# Substitutions in a minibinder against a GntR family regulator

The target was a GntR family transcriptional regulator from Bacillales.

Target sequence: MGMEPGAKLIKTEVLTLPVYLQKITGIKDAVHIKRLRYADNIPIGVENNYYPVELGEKIKQYDLNKVSLYDLLEQELGIMSIEAEQKIRSKQVKKGDSKLLKVSPTTSVLIAERKLMDLNGHFVEYERAAYRADMYSFNIKLSRKK

Starting binder: GIREVTIRARRLSPNRVRVTLDIVDERGNIRRIEREVDAPESPVYPFLPQAGSSTVIPPPPGEEEVEVTIRASS

The two are predicted to dock like this:
Amino acid sequence: MGMEPGAKLIKTEVLTLPVYLQKITGIKDAVHIKRLRYADNIPIGVENNYYPVELGEKIKQYDLNKVSLYDLLEQELGIMSIEAEQKIRSKQVKKGDSKLLKVSPTTSVLIAERKLMDLNGHFVEYERAAYRADMYSFNIKLSRKK
Amino acid sequence: GIREVTIRARRLSPNRVRVTLDIVDERGNIRRIEREVDAPESPVYPFLPQAGSSTVIPPPPGEEEVEVTIRASS
């Protein structure tokens, strides 16, 4: 009860990116990290993260079942992002993801795609994540302040 | 309804970040909201929302408060 959100490492690999990811990231080879997000032992999302090989090899040295990748980049690896883009839309869950999330293949997910660039304008991270839309939403509040 | 939201965060200077939202409704109409905020020496990714949480960006003086929620139709 009251458990913190968690992650489970599904796999890591080094690969030559398919062309569409090369276009998105601007790099040819990457470290791919796939994780299952959960809350209170319920799977809520599948996250696929891609990094330049040198950076990704450093990331792999940490316990990927425990670390926050955001905190790792900033606090441990000294990566300062100066540009980020995120696109969010609804889609039907992919077949493999439906099995990991333990949902029917007709289930809707929110797809969040994110790209980060560092101080020099170099690619840092691309993430494609799928979250159960029946449990979660994305909220942005542009509030009047003070 | 909302079909798609694109959020961009870009550091303009050591103290300033620009956040832009492009909101596409179910009819394909696009609304753009842009804010500049004080954010000294911080990375920009915290301005991107995470699933199940909210990101709050104060509006400039004289501008209207706006809330955007993205969810699948139930």

All structures, and all verdicts on whether binding rose, fell or held, were computed rather than measured.

## 1. p.Ala9Met/p.Pro43Asp/p.Leu48Tyr

This candidate ranked far worse than the starting binder. Binder Pro43 had rested against target Glu74 and Met80, whereas Asp43 found no lasting partner, perhaps repelled by the glutamate. Binder Leu48 had fitted against target Ala84, Gln86 and Arg114, but the bulkier tyrosine only grazed the surface. Binder Met9 kept its backbone hydrogen bond, making the loop substitutions the likelier culprits.

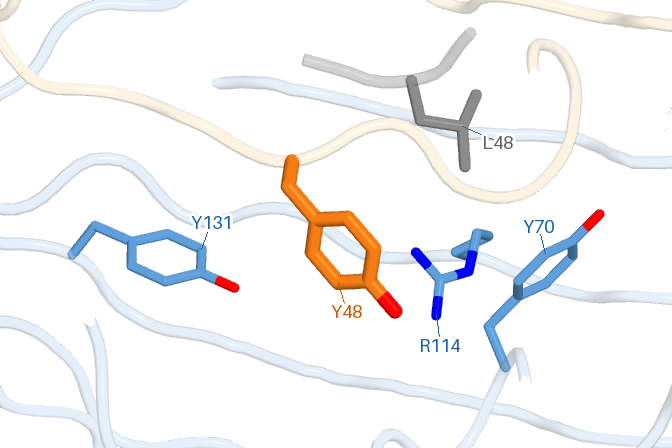
p.Leu48Tyr, with the old binder overlaid on the new pose, the old side chain gray, the new one orange, and target Tyr70, Arg114 and Tyr131 blue. Throughout, dashed lines are the polar contacts of just the one model drawn; the text counts only contacts that most of the models share.

## 2. p.Arg8Asp/p.Arg11Tyr/p.Glu63Asp

The predicted effect was strongly negative, and the binder could not be placed reliably. In its first strand, Arg8 had formed a salt bridge with target Glu85, and Arg11 had paired with target Ile82. Binder Asp8 would set like charges together, a plausible but unisolated cause.

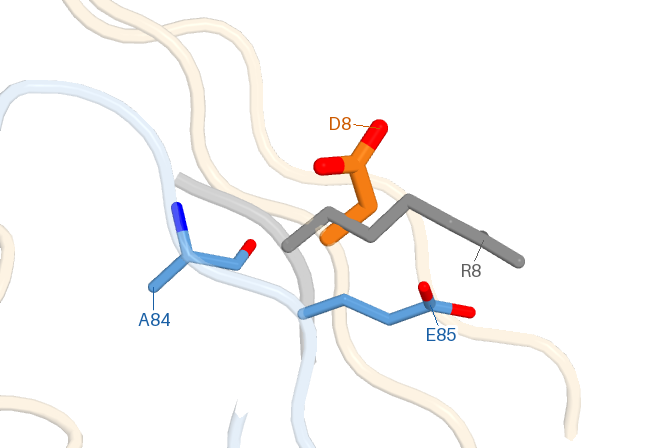
p.Arg8Asp beside target Ala84 and Glu85.

## 3. p.Pro43Ser/p.Ser73Pro

This candidate was expected to be a stronger binder and became the running best. Binder residue 43 moved from target Glu74 and Met80 to Tyr70, while binder Tyr45 gained packing and a hydrogen bond with target Arg114. The more flexible serine may have let the loop settle. Binder Pro73 only brushed target Ser90, although it could also have contributed.

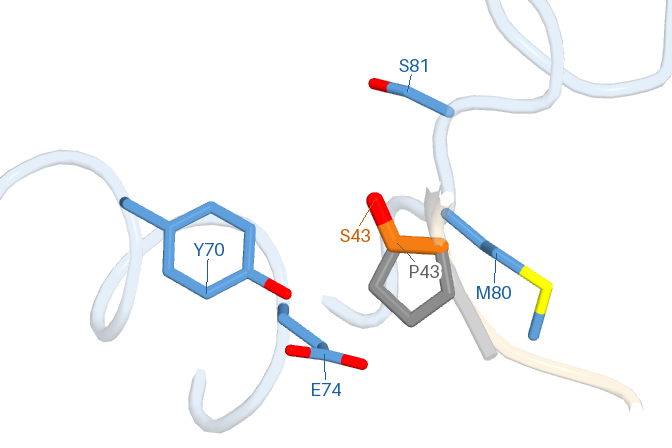
p.Pro43Ser among target Tyr70, Glu74, Met80 and Ser81.

## 4. p.Ile33Val/p.Ser43Phe/p.Glu63Asp

These substitutions ranked far worse than the running best and gave no trustworthy complex. Previously, binder Ile33 had touched target Leu142, Ser43 had met target Tyr70, and Glu63 had hydrogen-bonded to target Ser143. Phenylalanine may have crowded its loop, or the shortened side chains may have lost their reach.

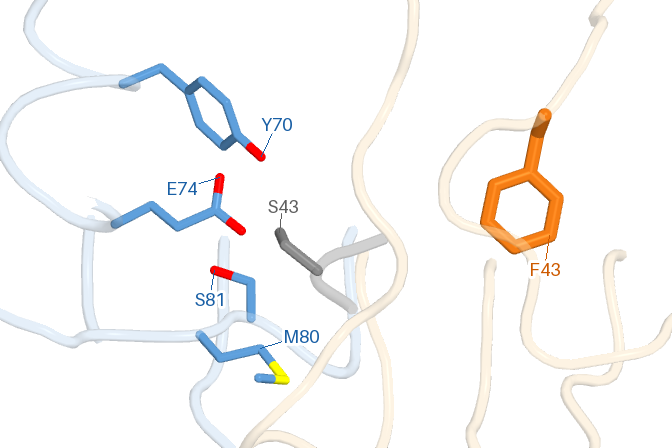
p.Ser43Phe overlaid on the earlier pose, with target Tyr70, Glu74, Met80 and Ser81.

## 5. p.Tyr45Gln/p.Ala51Pro/p.Ser54Thr

The predicted effect was positive, and all three substitutions were carried forward. Binder Gln45 stayed against target Tyr70 and Leu116 but gave up Arg114. Binder Pro51 added target Tyr136 to alanine's partners, Tyr131 and Phe138, possibly because proline rings sit well on aromatic faces. Binder Thr54 lost a hydrogen bond to target Asn139 but reached Lys141, and binder Ile57 extended its backbone pairing to target Ser143. The credit could not be divided.

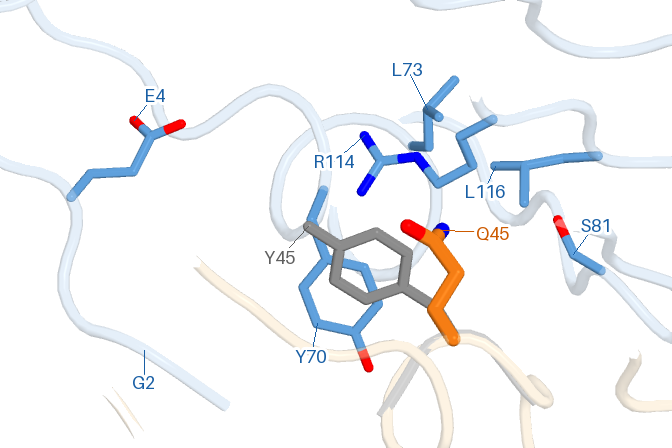
p.Tyr45Gln with target residues including Tyr70, Arg114 and Leu116.

## 6. p.Gly52Tyr/p.Arg71Lys

This pair ranked about level with the running best and was not kept. Binder Tyr52 exchanged glycine's backbone hydrogen bond to target Ser137 for contact with target Glu4 and Pro5, while binder Lys71 only skimmed that serine. The gains and losses may have cancelled.

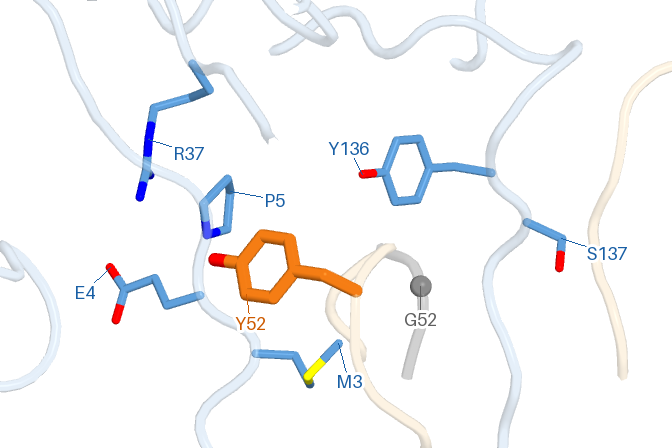
p.Gly52Tyr near target Glu4, Pro5, Tyr136 and Ser137.

## 7. p.Ile57Tyr/p.Val68His

The predicted effect was neutral, so the running best stood. Binder Tyr57 added packing against target Ile140 but lost the backbone bond to target Ser143. Binder His68 kept its strand pairing and reached target Leu142. Both positions apparently had room for a ring, without net benefit.

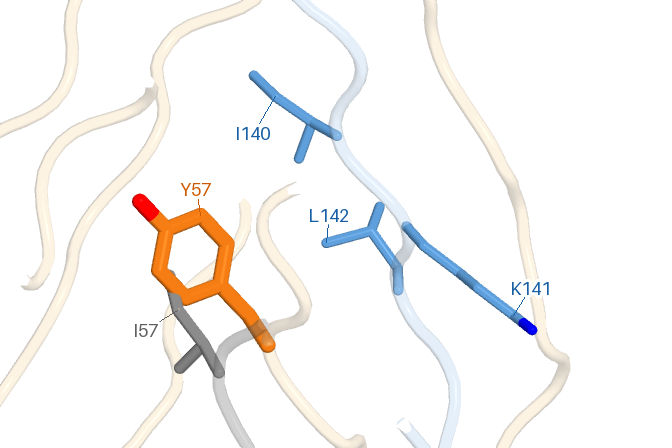
p.Ile57Tyr alongside target Ile140, Lys141 and Leu142.

## 8. p.Thr55Leu/p.Pro59Asp

This candidate ranked better and became the running best. Binder Leu55 preserved the backbone bonds to target Asn139 and Lys141. Binder Asp59 lost contact with target Arg144 but gained a backbone hydrogen bond with target Ser143. Proline lacks an amide hydrogen, so replacing it plausibly extended the pairing, although neither substitution was tested alone.

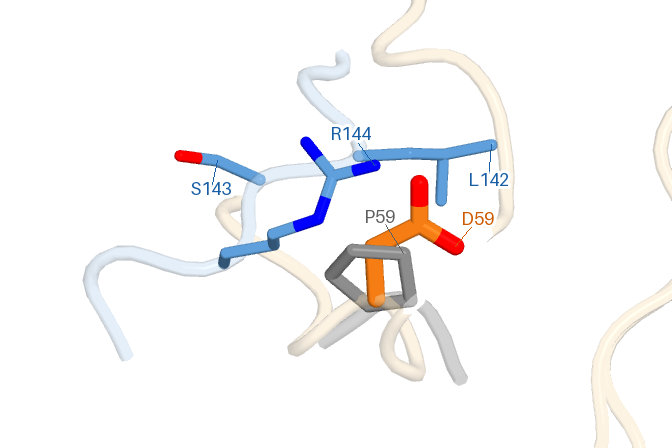
p.Pro59Asp beside target Leu142, Ser143 and Arg144.

## 9. p.Ser42Gly/p.Asp59Leu

A much weaker binder was expected here, and no dependable binding arrangement emerged. Binder Ser42 had made only glancing contact with target Glu74, Met80 and Ser81, while binder Asp59 had paired with target Ser143. With no new contacts to inspect, the cause remained unclear.

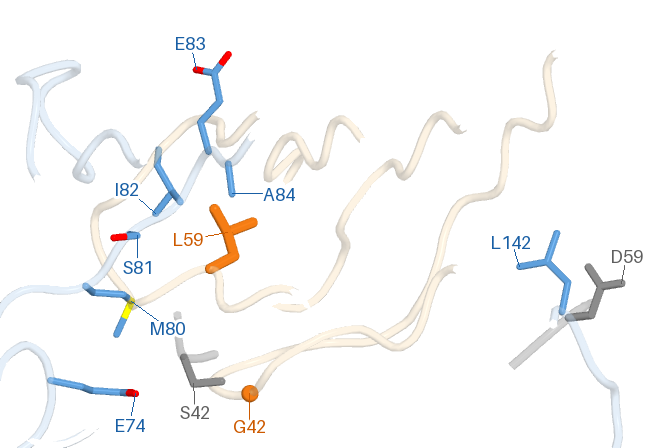
p.Ser42Gly/p.Asp59Leu overlaid on the earlier pose, with target residues including Glu74, Met80, Ser81 and Leu142.

## 10. p.Pro51Val/p.Glu67Thr

The ranking hardly moved, and neither substitution was kept. Binder Val51 met the same target aromatics as proline, suggesting that another compact nonpolar residue could serve. Binder Thr67 lost glutamate's hydrogen bond and packing with target Asn139 at no evident cost.

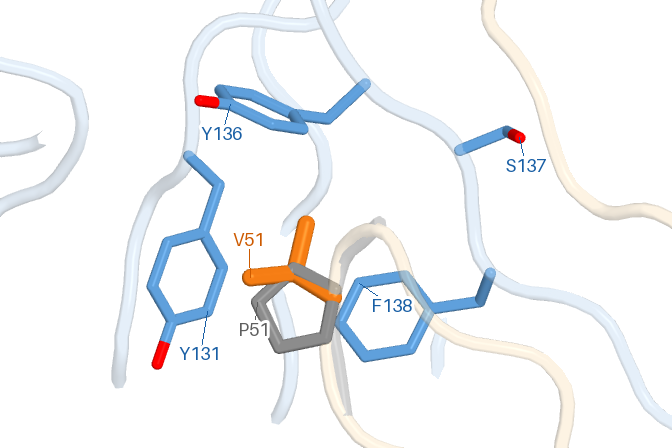
p.Pro51Val with target Tyr131, Tyr136, Ser137 and Phe138.

## 11. p.Ser42Gly/p.Asp59Leu/p.Glu65Pro

This candidate was expected to bind about as well as the running best, which stayed. Binder Leu59 retained the backbone bond to target Ser143, so that bond did not require aspartate. Binder Pro65 lost the salt bridge and hydrogen bond to target Arg144. Only this proline distinguished the candidate from candidate 9. It may have steadied its loop, but the contacts did not explain the recovery.

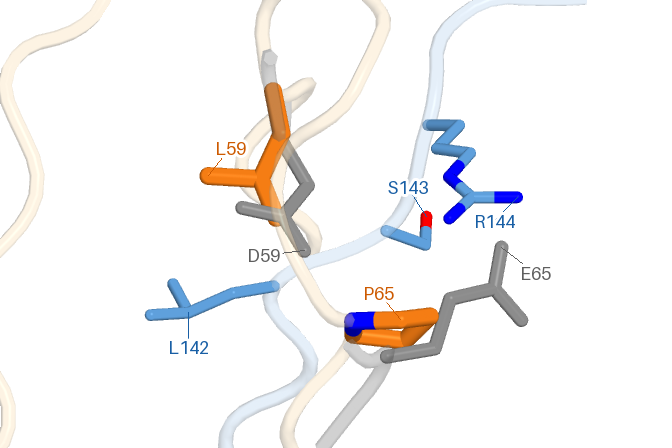
p.Asp59Leu/p.Glu65Pro near target Leu142, Ser143 and Arg144.

## 12. p.Glu63Gln/p.Arg71Lys

No appreciable effect was predicted, and the pair was set aside. Binder Gln63 kept a backbone hydrogen bond to target Arg144, suggesting that the negative charge was dispensable. Binder Lys71 again loosened contact with target Ser137.

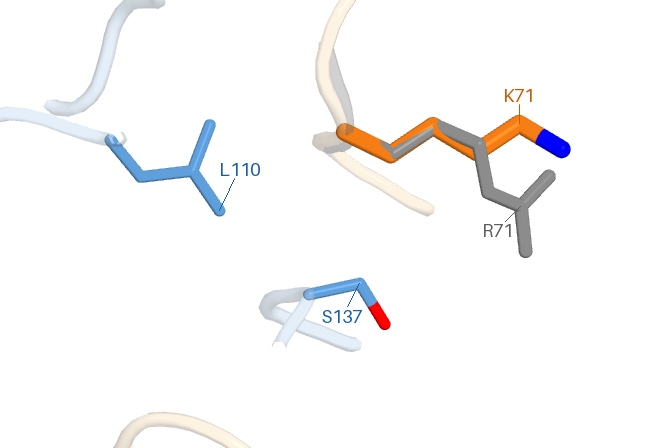
p.Arg71Lys beside target Leu110 and Ser137.

## 13. p.Ala9Thr/p.Ala72Gly

This candidate roughly tied with the running best and did not replace it. Binder Thr9 maintained the bond to target Ala84, which used only backbone atoms, and binder Gly72 remained peripheral. Binder Leu48 shifted from target Ala84 and Gln86 toward Tyr70, while binder Gln45 gained hydrogen bonds to target Tyr70 and Asp71, perhaps an even trade.

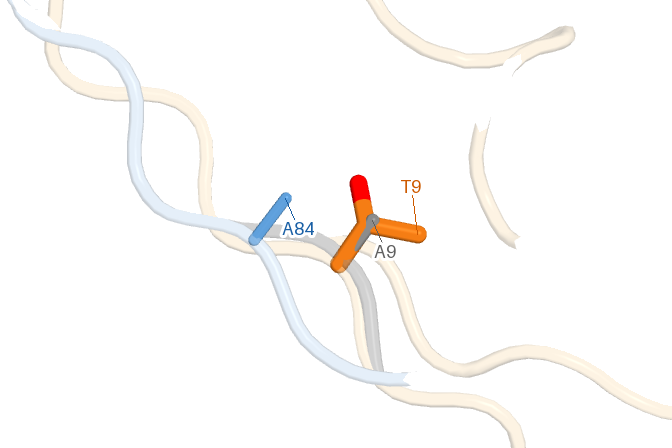
p.Ala9Thr next to target Ala84.

## 14. p.Arg35Phe/p.Leu55Val

The predicted effect was negative. Binder Phe35 still lay against target Leu142, and binder Val55 still paired with target Asn139 and Lys141, so the direct contacts explained little. Farther along, binder Asp59 lost its packing with target Leu142 and Ser143, hinting at an indirect disturbance.

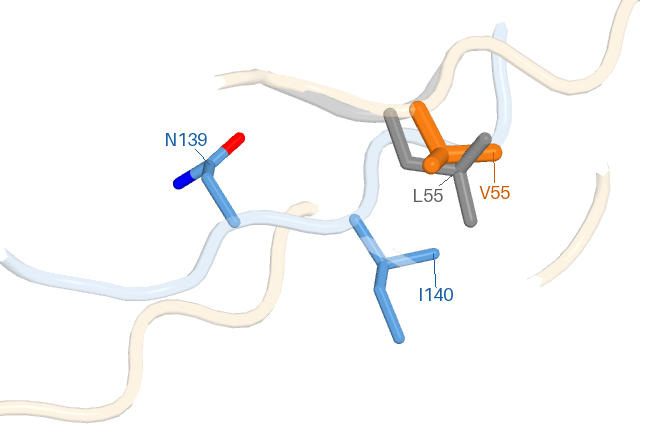
p.Leu55Val alongside target Asn139 and Ile140.

## 15. p.Val68Thr/p.Pro73Asn

This pair ranked worse than the running best. Binder Thr68 kept its backbone bond but brought a polar side chain against target Ile140, while binder Thr54 and Glu67 lost hydrogen bonds to target Asn139. Binder Asn73 stayed at the fringe. Since histidine had been tolerated at binder position 68, polarity alone seemed insufficient, and losing proline's rigidity may have mattered.

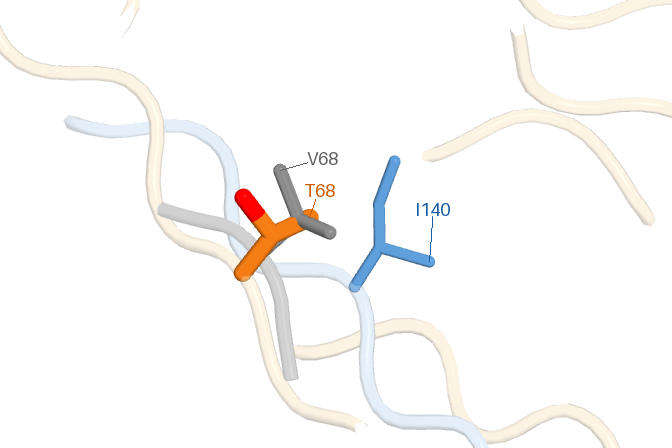
p.Val68Thr beside target Ile140.

## 16. p.Arg8Gln/p.Glu64Arg/p.Glu67Asp

This candidate was expected to be a weaker binder. Binder Gln8 still touched target Glu85 but could not form the salt bridge. Binder residue 64 had no stable contact before or after, and Asp67 let go of target Asn139. Candidate 10 had tolerated that last loss, leaving the missing salt bridge as the leading suspect.

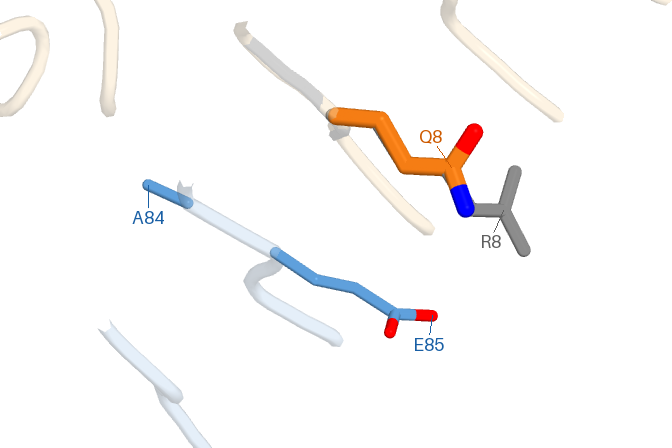
p.Arg8Gln with target Ala84 and Glu85.

## 17. p.Val44Ile/p.Val56Ala

The predicted effect was negligible, and the running best was retained. Binder Ile44 leaned on target Ser81 but lost the backbone bond to it, along with packing against target Ile82, Glu83 and Ala84. Binder Ala56 no longer reached target Lys146. New contacts from binder Gln45 and Leu48 to target Tyr70 may have compensated.

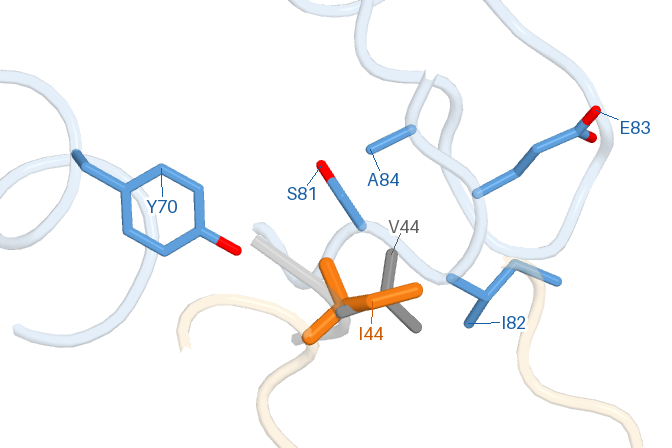
p.Val44Ile near target Tyr70 and Ser81 through Ala84.

## 18. p.Gln50Arg/p.Asp59Pro

Together, these substitutions ranked worse. Binder residue 50 made only light contact in either form. Restoring binder Pro59 removed the backbone bond to target Ser143 and the packing against target Leu142, supporting the inference that proline interrupted the pairing.

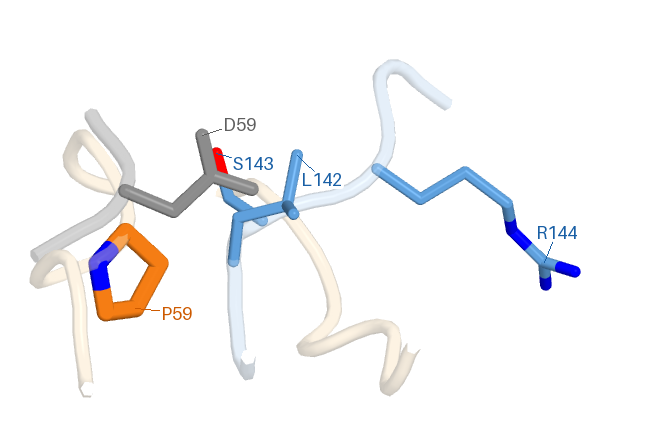
p.Asp59Pro beside target Leu142, Ser143 and Arg144.

## The final design and what the predictions favored

Candidate 8 was the overall best and ranked far better than the start. It carried p.Pro43Ser/p.Tyr45Gln/p.Ala51Pro/p.Ser54Thr/p.Thr55Leu/p.Pro59Asp/p.Ser73Pro.

Final binder: GIREVTIRARRLSPNRVRVTLDIVDERGNIRRIEREVDAPESSVQPFLPQPGSTLVIPDPPGEEEVEVTIRAPS

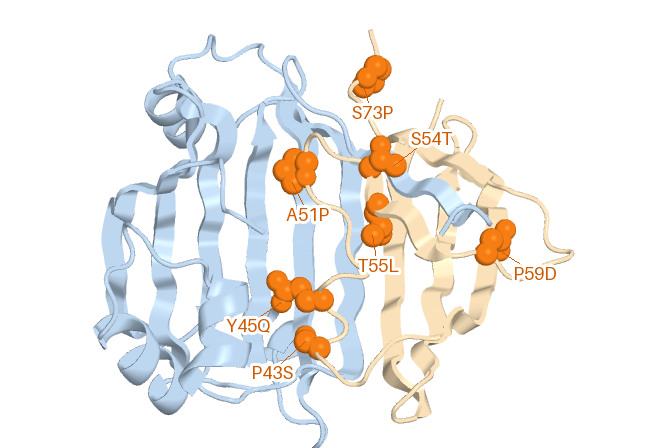
The final complex, with the target pale blue, the binder pale orange and side chains differing from the start as orange spheres.

The predictions favored backbone pairing along two target strands. Binder Val5, Ile7, Ala9 and Arg11 followed target Ile82 through Ile88, while binder Leu55, Ile57, Asp59, Val66, Val68 and Ile70 followed target Phe138 through Ser143. Nonpolar binder side chains at 7, 21, 57, 66 and 70 covered target Ile88, Phe138, Ile140 and Leu142.

The favored binder also had arginine at 8 facing target Glu85, a small neutral serine at 43, leucine at 48, and proline or valine at 51 against the target's aromatic patch. Position 59 fared best with a backbone able to bond to target Ser143. Aspartate was the safer choice there, since leucine held up only alongside binder Pro65.

Because substitutions always came in groups, the warnings remained inferences. The predictions argued against removing or reversing the binder's charge at 8, putting an acidic or bulky residue at 43, enlarging 48 to tyrosine, shortening 63 to aspartate, or returning proline to 59.